# Side-chain swaps in a minibinder against a CBS domain protein

A tryptophan near the target's C-terminus offered a broad aromatic ring at a largely helical site, among both nonpolar and charged neighbours. The target was a CBS domain-containing protein from Chloroflexota, and its designed partner a 73-residue minibinder. All structures and binding effects here are model predictions, so experiments might show something different.

Target sequence: MKKRHLTEVQDWMRENPVTITPDATLAEAQELMTEHEVRRLPVVENGELVGIITYSDILRQIPPLREEEEADHATVLLSQRTVGEVMTYSPITINPSATIQEAAERMLEYQVSGLPVVRNNKVVGIITESDIFRLVVESWAEE

Starting binder: SLEEELKILRNLARILKKMFKRNKDYSEEERKYMIDGIKDLLDEMEEIEEEYGDSDILEEVMEIRKEIIEVLQ

Modelled complex:
């Protein structure tokens, strides 16, 4: 029987994630998510976590567009709103010394697919459902 | 302990099911890799059932295997 690792969040998290400020625009948030291939950004102000914004949060700000509508129209709409106006305040977080099991339980309980990893209200990482899946796969592939 | 490992496996099965249902976020190769991982979990649960088939944890082991099978559905 292969051993399942009871590992800490800090062993599997993405360290030093890309973050954004509350006064950035939604257009800037979307561009940053695309550039770094992430679907969520911790929102940081004065070095401390104040919120989280997801790709879905941004999409909900765009009314349904006709096929022939321009990408410029969506960009204009997203440039008119800020991250702070849309973000989830005081998001659910997890400690870097918590176990992967605890992270999975929090994702299920709070119905989120990713958690900012926080020590003393400072973002040190982010962990997602795909990170947990990668743990399962790599644990079997390696040993 | 076995009880702790079973709890972890159950939580992983729930997460894998949720992720697998979001299929459009994964390539065909990623999906195949996920399916292979789920099959390995099923093999592990079967081994546990064979080893502990006479113990009072058997019902929990069977329930966890059922949850893992549901990931593929």
């Amino acid at each position: 029987m292969k051993k399942r690792h009871l590992t800490e969040v800090q062993d599997w998290m993405r360290e030093n994630p890309v973050t954004i400020t509350p006064d950035a625009t939604l257009a800037e948030a979307q561009e940053l998510m695309t550039e770094h291939e992430v679907r969520r950004l911790p929102v940081v102000e004065n070095g401390e976590l104040v919120g989280i914004i997801t790709y879905s949060d941004i999409l909900r700000q765009i009314p349904p567009l006709r096929e022939e509508e321009e990408a410029d129209h969506a960009t204009v709409l997203l440039s008119q709103r800020t991250v702070g106006e849309v973000m989830t305040y005081s998001p659910i977080t997890i400690n870097p010394s918590a176990t992967i099991q605890e992270a999975a339980e929090r994702m299920l309980e709070y119905q989120v697919s990713g958690l900012p990893v926080v020590r003393n209200n400072k973002v040190v990482g982010i962990i997602t459902e795909s990170d947990i899946f990668r743990l399962v796969v790599e644990s079997w592939a390696e040993e | 302990s076995l009880e702790e490992e079973l709890k972890i496996l159950r939580n992983l099965a729930r997460i894998l099911k949720k992720m697998f249902k979001r299929n459009k976020d994964y390539s065909e190769e990623e999906r195949k890799y996920m399916i292979d991982g789920i099959k390995d979990l099923l093999d592990e649960m079967e081994e546990i059932e064979e080893e502990y088939g006479d113990s009072d944890i058997l019902e929990e082991v069977m329930e966890i295997r059922k949850e893992i099978i549901e990931v593929l559905q």

Each candidate was made from, and compared with, the best design so far, called the working design. The first was the starting binder, which could not be placed reliably on the target. Residues belong to the binder unless assigned to the target.

## E4->H and L16->M

The E4->H, L16->M variant's predicted grip was about the same as before. Helix 1 gave up an acid and gained a flexible nonpolar chain, but the binder's placement stayed uncertain. Neither swap was kept.

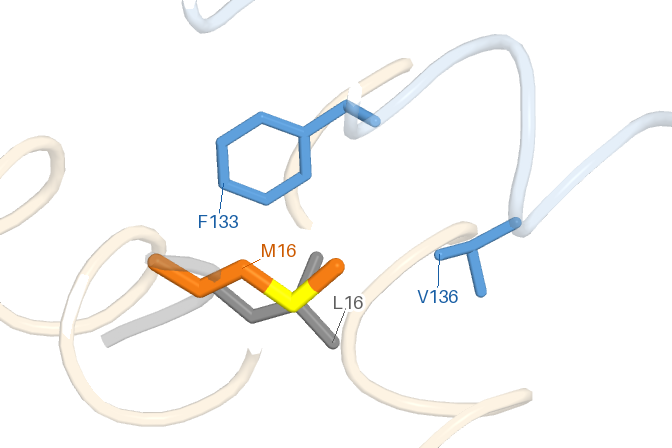
L16->M near target F133 and V136, with the old side chain gray, the new one orange and target residues blue. The close-ups each come from a single predicted structure, whose polar contacts are dashed; the text goes by what most predictions agree on, which may be fewer bonds.

## M19->K and E47->R

Once M19->K and E47->R were introduced, the modelled interaction weakened. They made helices 1 and 2 more positive, but no dependable pose explained the decline, and the pair was dropped.

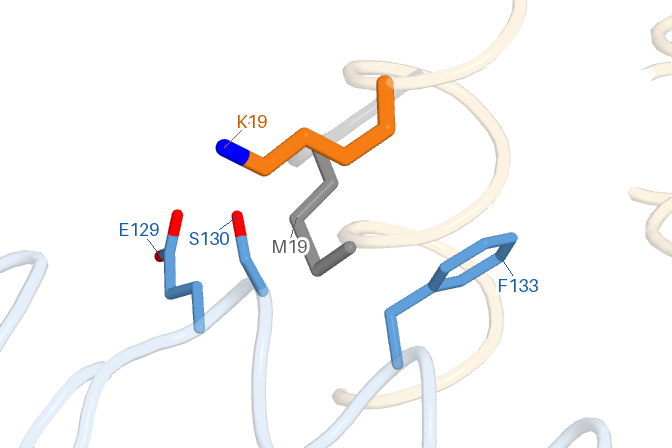
M19->K near target E129, S130 and F133.

## E5->R and M34->Q

Relative to the working design, E5->R and M34->Q made a poorer predicted binder. One reversed a charge in helix 1 and the other added polarity to helix 2. Contacts remained unresolved, and both were discarded.

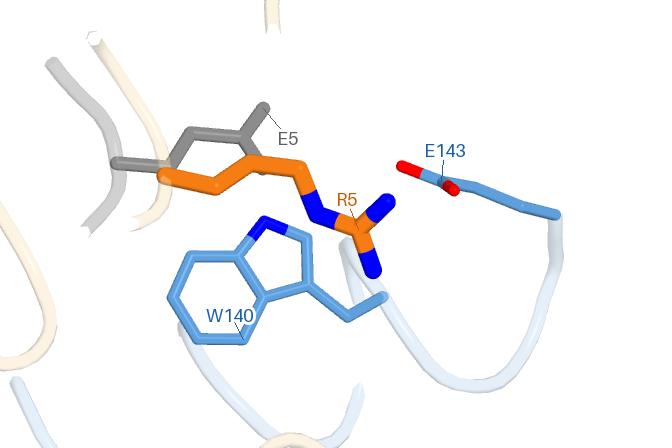
E5->R near target W140 and E143, with the old binder laid onto the new pose.

## K18->I and M34->I

The K18->I, M34->I variant's computed grip was looser. Putting a branched nonpolar side chain in each of the first two helices yielded no reliable contacts to interpret, and the starting binder stayed.

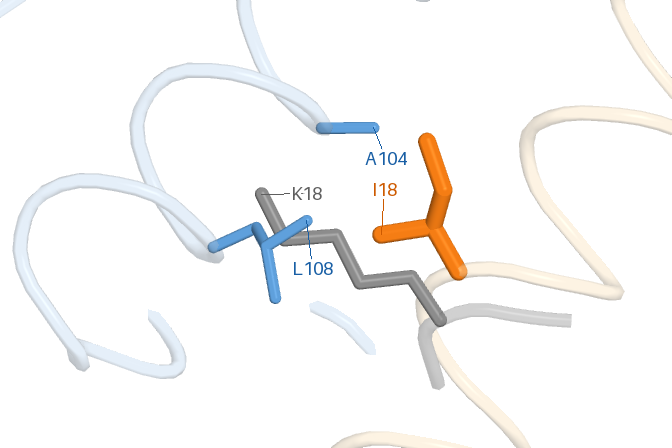
K18->I near target A104 and L108, with the old binder laid onto the new pose.

## L12->H and I15->V

With L12->H and I15->V in place, the predicted interaction weakened, and neither was retained. Both reduced the nonpolar surface of helix 1, a possible cause that the uncertain pose could not confirm.

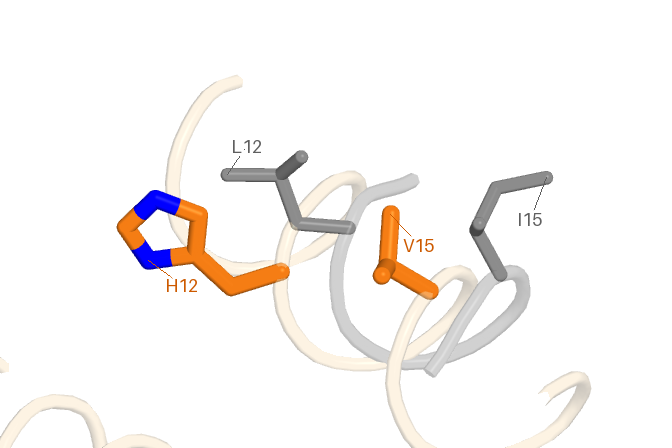
L12->H and I15->V, with the old binder laid onto the new pose.

## L9->I and E47->R

Together, L9->I and E47->R made a better predicted binder, which became the working design. A well-defined pose emerged, with I9 in helix 1 resting against target W140, a natural pairing of an aliphatic chain with an aromatic ring. R47 in helix 2 made no lasting target contact. That might point to I9, but neither swap was tested alone, so the credit belonged to the pair.

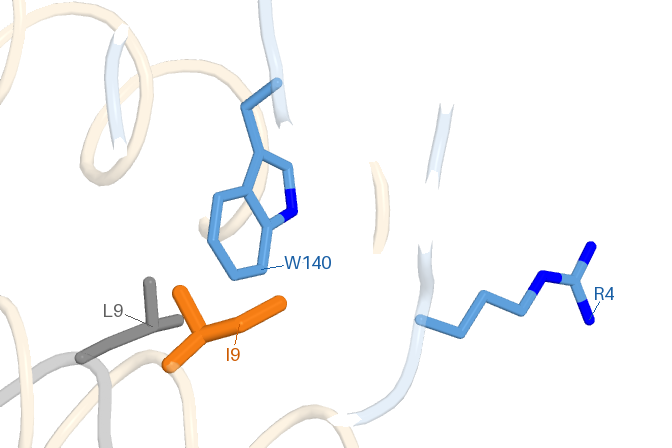
L9->I near target R4 and W140.

## L41->M and E44->D

The L41->M, E44->D variant's modelled grip was looser, and it was set aside. In helix 2, L41 had lain against target V136 and W140, and E44 against the same tryptophan. Afterwards the pose was uncertain. Although both swaps were conservative, a more flexible chain and a shorter acid may have fitted the ring less well.

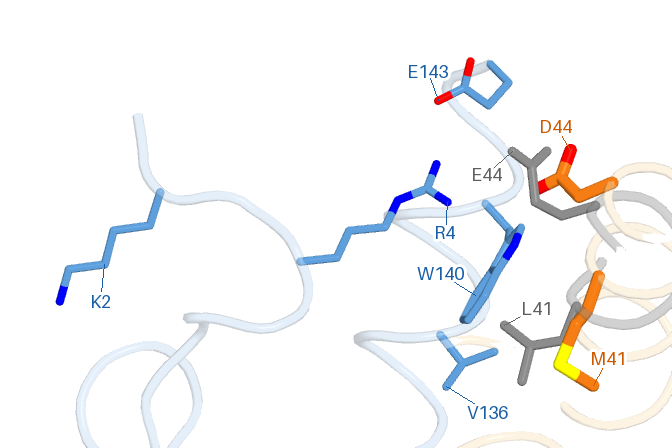
L41->M and E44->D near target R4, V136 and W140.

## L12->R and I15->M

Once L12->R and I15->M were introduced, the predicted interaction weakened sharply. In helix 1, L12 had met target W140, while I15 covered target A104, E105 and L108. The candidate lost its defined placement and was rejected. Burying arginine's charge was plausibly costly, though reshaping position 15 may also have mattered.

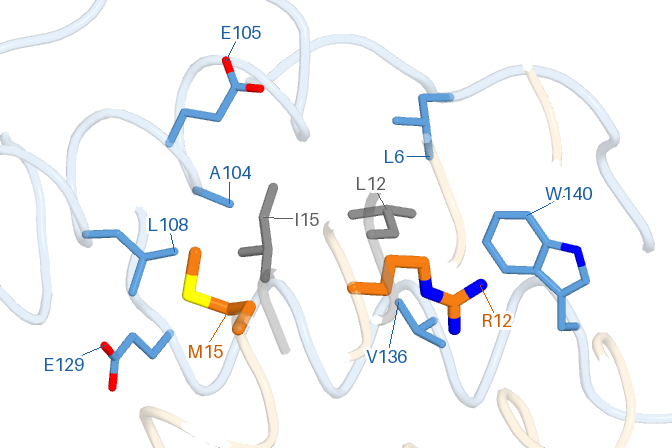
L12->R and I15->M laid onto the earlier pose, near target A104, L108 and W140.

## K7->G

Relative to the working design, K7->G made a roughly equivalent predicted binder. Neither residue at this helix 1 position steadily touched the target. A new hydrogen bond from the D25 backbone to target R39 brought no evident benefit, and the swap was not adopted.

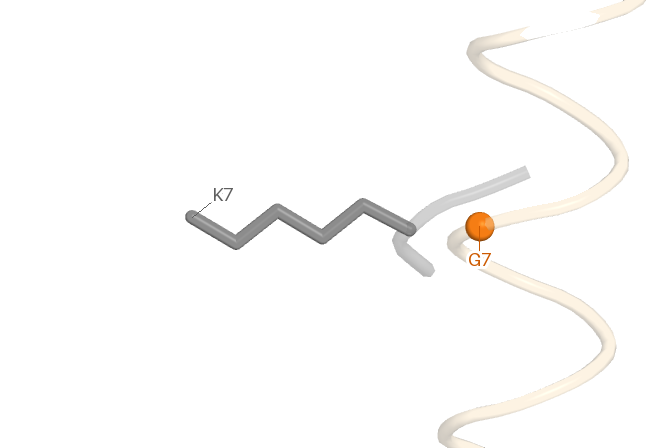
K7->G, with no target residue close enough to draw.

## G37->A

The G37->A variant's predicted grip was tighter, and the swap was carried forward. Glycine in helix 2 had only grazed target V136 and V137, whereas alanine settled against target F133 and V136. Its methyl group probably filled a small nonpolar gap, and alanine also favors helices more than glycine does. The gain came despite I15 losing contact with target E105.

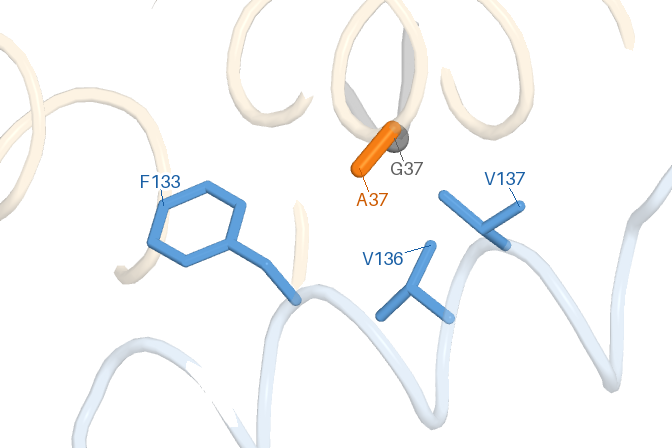
G37->A near target F133, V136 and V137.

## I8->Y and M34->L

With I8->Y and M34->L added, the modelled interaction strengthened, and both were kept. I8 in helix 1 had lacked a steady partner, but tyrosine reached target R4, H5, Q101 and W140 and hydrogen-bonded to that glutamine's backbone. L34, like methionine before it, leaned on target F133.

Elsewhere, I15 regained target E105 and Y26 met target E129 and F133, while L16 lost target V136 and both M19 and R22 lost target M107. Tyrosine's longer reach was a plausible contributor, but the swaps were not separated.

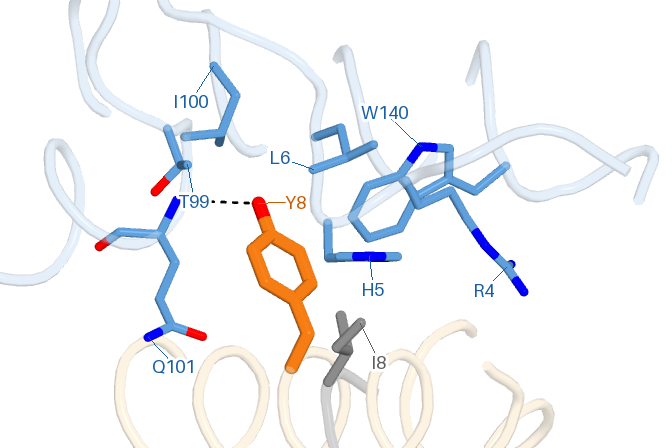
I8->Y near target R4, H5, Q101 and W140.

## N11->A

Against this working design, N11->A made a far poorer predicted binder and was not taken up. N11 in helix 1 had rested on target Q101, and with alanine the placement became unreliable. This particular arrangement may have depended on that contact.

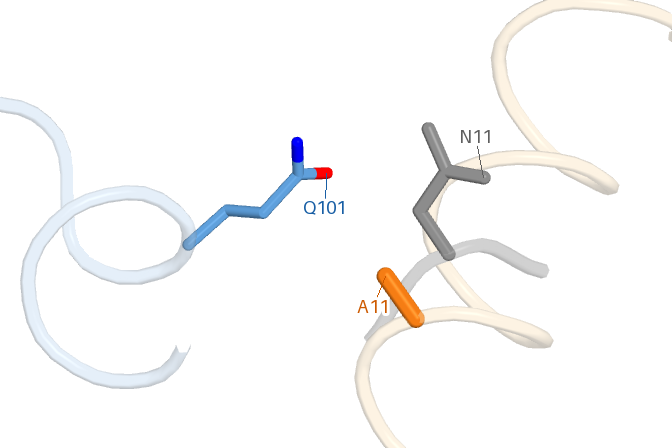
N11->A laid onto the earlier pose, near target Q101.

## E4->M and L34->Y

The E4->M, L34->Y variant's computed grip was much looser, so it was discarded. M4 pressed on target H5, which E4 had only brushed, and Y34 still met target F133. However, hydrogen bonds from Y8 to target Q101 and from E30 to target S130 vanished, as did E44's contact with target R4. The new side chains may have fitted locally at the wider interface's expense.

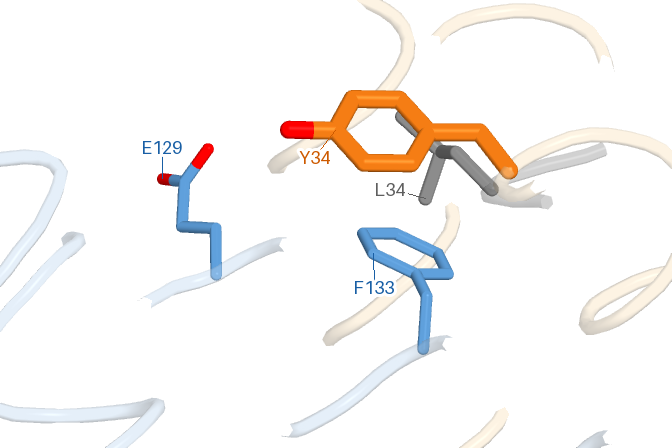
L34->Y near target E129 and F133.

## L34->R and R47->E

Once L34->R and R47->E were introduced, the predicted interaction weakened. R34 stayed against target F133 and added a salt bridge to target E129 and a hydrogen bond to target S130. E47 removed a positive charge near target R4, and M19, A37 and I38 gained packing. Yet Y8 and Y26 lost hydrogen bonds to target Q101 and E129 respectively, and N11 left target Q101. Those losses perhaps outweighed the gains, and the pair was dropped.

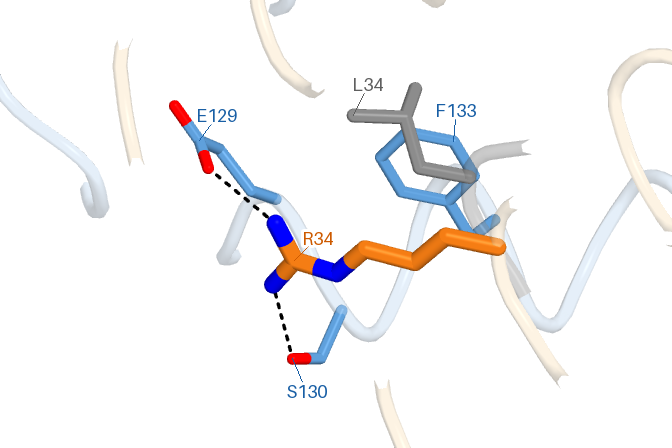
L34->R near target E129, S130 and F133.

## K7->G and N11->A

Combined, K7->G and N11->A made a better predicted binder, the new working design. The pose shifted, with both small residues skimming target Q101 and A11 also brushing target A104, E105 and L108. E4, Y8 and L12 gained packing on target H5, I100 and V136 respectively. Y8 lost its hydrogen bond, I15 left target E105, and K18 left target L108.

Alone, one swap had been neutral and the other very harmful. Shrinking both side chains, a helical turn apart, may have let helix 1 settle in a way that neither allowed singly.

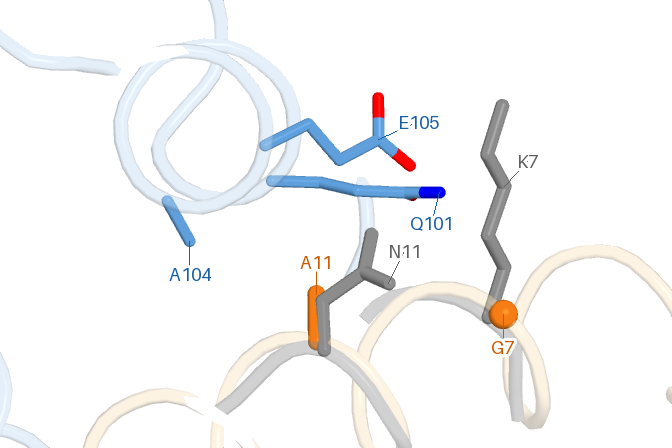
K7->G and N11->A near target Q101, A104 and E105, with the old binder laid onto the new pose.

## Y26->F and I35->V

The Y26->F, I35->V variant's modelled grip was looser, and it was rejected. Neither loop position 26 nor helix 2 position 35 steadily touched the target before or after. D40 lost contact with target W140, suggesting an indirect effect.

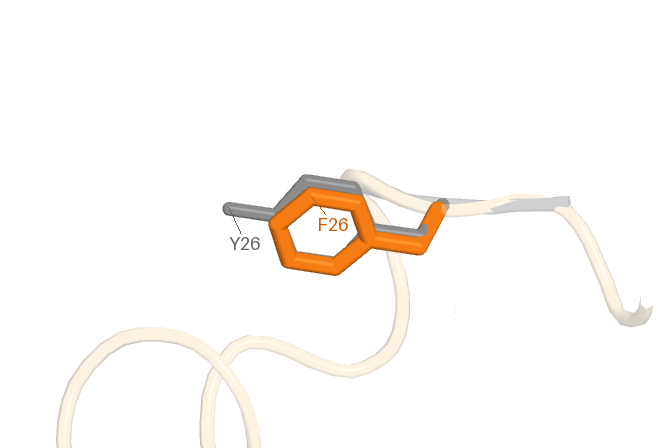
Y26->F, with no target residue close enough to draw.

## R22->L and L34->M

With R22->L and L34->M in place, the predicted interaction weakened greatly, and neither was kept. R22 in helix 1 had formed a salt bridge with target E129, and L34 had touched target F133. No reliable pose remained. Leucine's inability to pair with an acid was a likely factor, though not an isolated one.

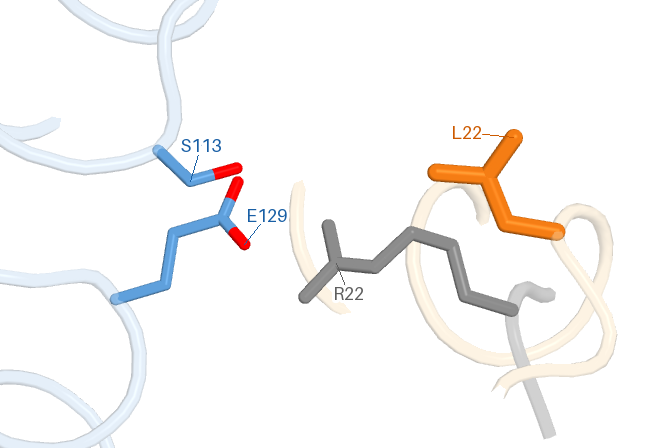
R22->L near target S113 and E129.

## E30->T

Relative to the working design, E30->T made a far poorer predicted binder and was dropped. E30 had no steady target contact in this pose, so contacts did not explain why the placement became uncertain. Threonine's branched side chain may have unsettled helix 2.

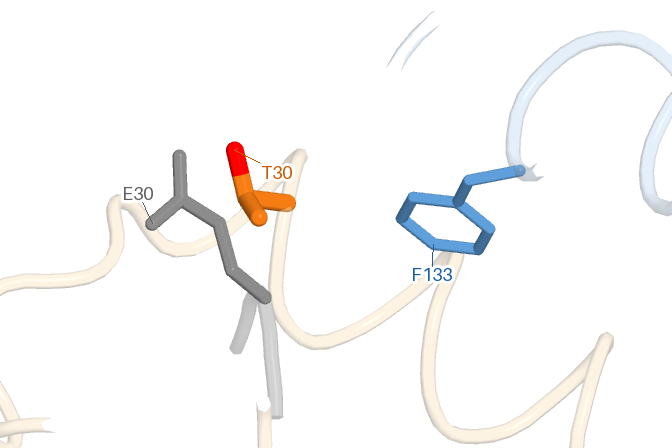
E30->T laid onto the earlier pose, near target F133.

## G7->T and Y8->S

The G7->T, Y8->S variant's predicted grip was much looser. Y8 had spanned target R4, H5, I100 and Q101, with G7 just reaching that glutamine. Serine probably could not cover this patch, and threonine may have crowded it. The candidate had no dependable pose and was discarded.

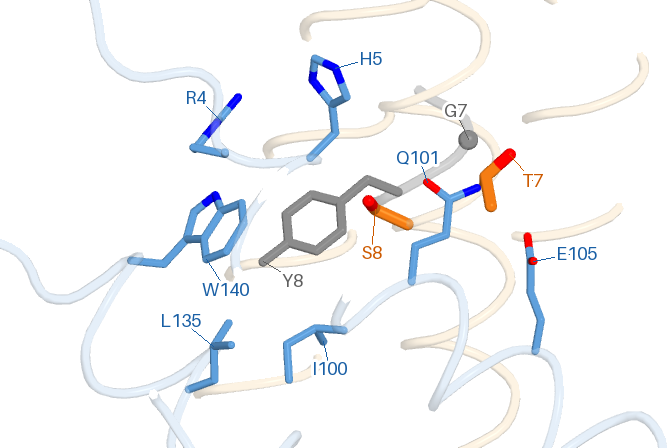
G7->T and Y8->S laid onto the earlier pose, near target R4, H5, I100 and Q101.

## The resulting design

The best design carried K7->G, I8->Y, L9->I, N11->A, M34->L, G37->A and E47->R. It was predicted to bind far better than the start, with a confidently modelled interface.

Final sequence: SLEEELGYIRALARILKKMFKRNKDYSEEERKYLIDAIKDLLDEMERIEEEYGDSDILEEVMEIRKEIIEVLQ

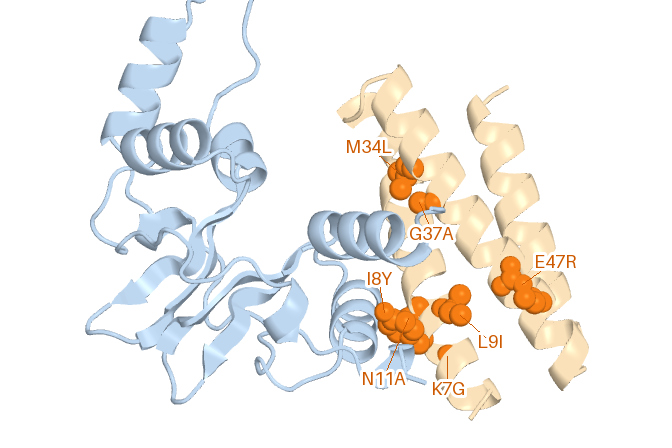
The final complex, with the target pale blue, the binder pale orange and side chains changed from the start as orange spheres.

## What this target wants from a binder

The predictions favored nonpolar cover for target F133, V136 and W140. I9, L12 and L41 met the tryptophan, while L16, M19, Y33, L34 and a compact A37 gathered around the phenylalanine. Nearby, aliphatic I15 covered target A104, M107 and L108, and a large aromatic at position 8 reached target R4, H5, I100 and Q101. Small residues at positions 7 and 11 helped only as a pair.

Complementary charges bordered this core in the model: basic K18 and R22 faced target E129, and acidic E5 and E44 faced target R4.

The predictions disfavored candidates with polar or charged residues at position 12, a small residue at 8, leucine at 22, threonine at 30, or tyrosine or arginine at 34. Even conservative changes at 41 and 44 fared poorly. Most of these warnings came from paired swaps, so they apply most firmly to the combinations tested.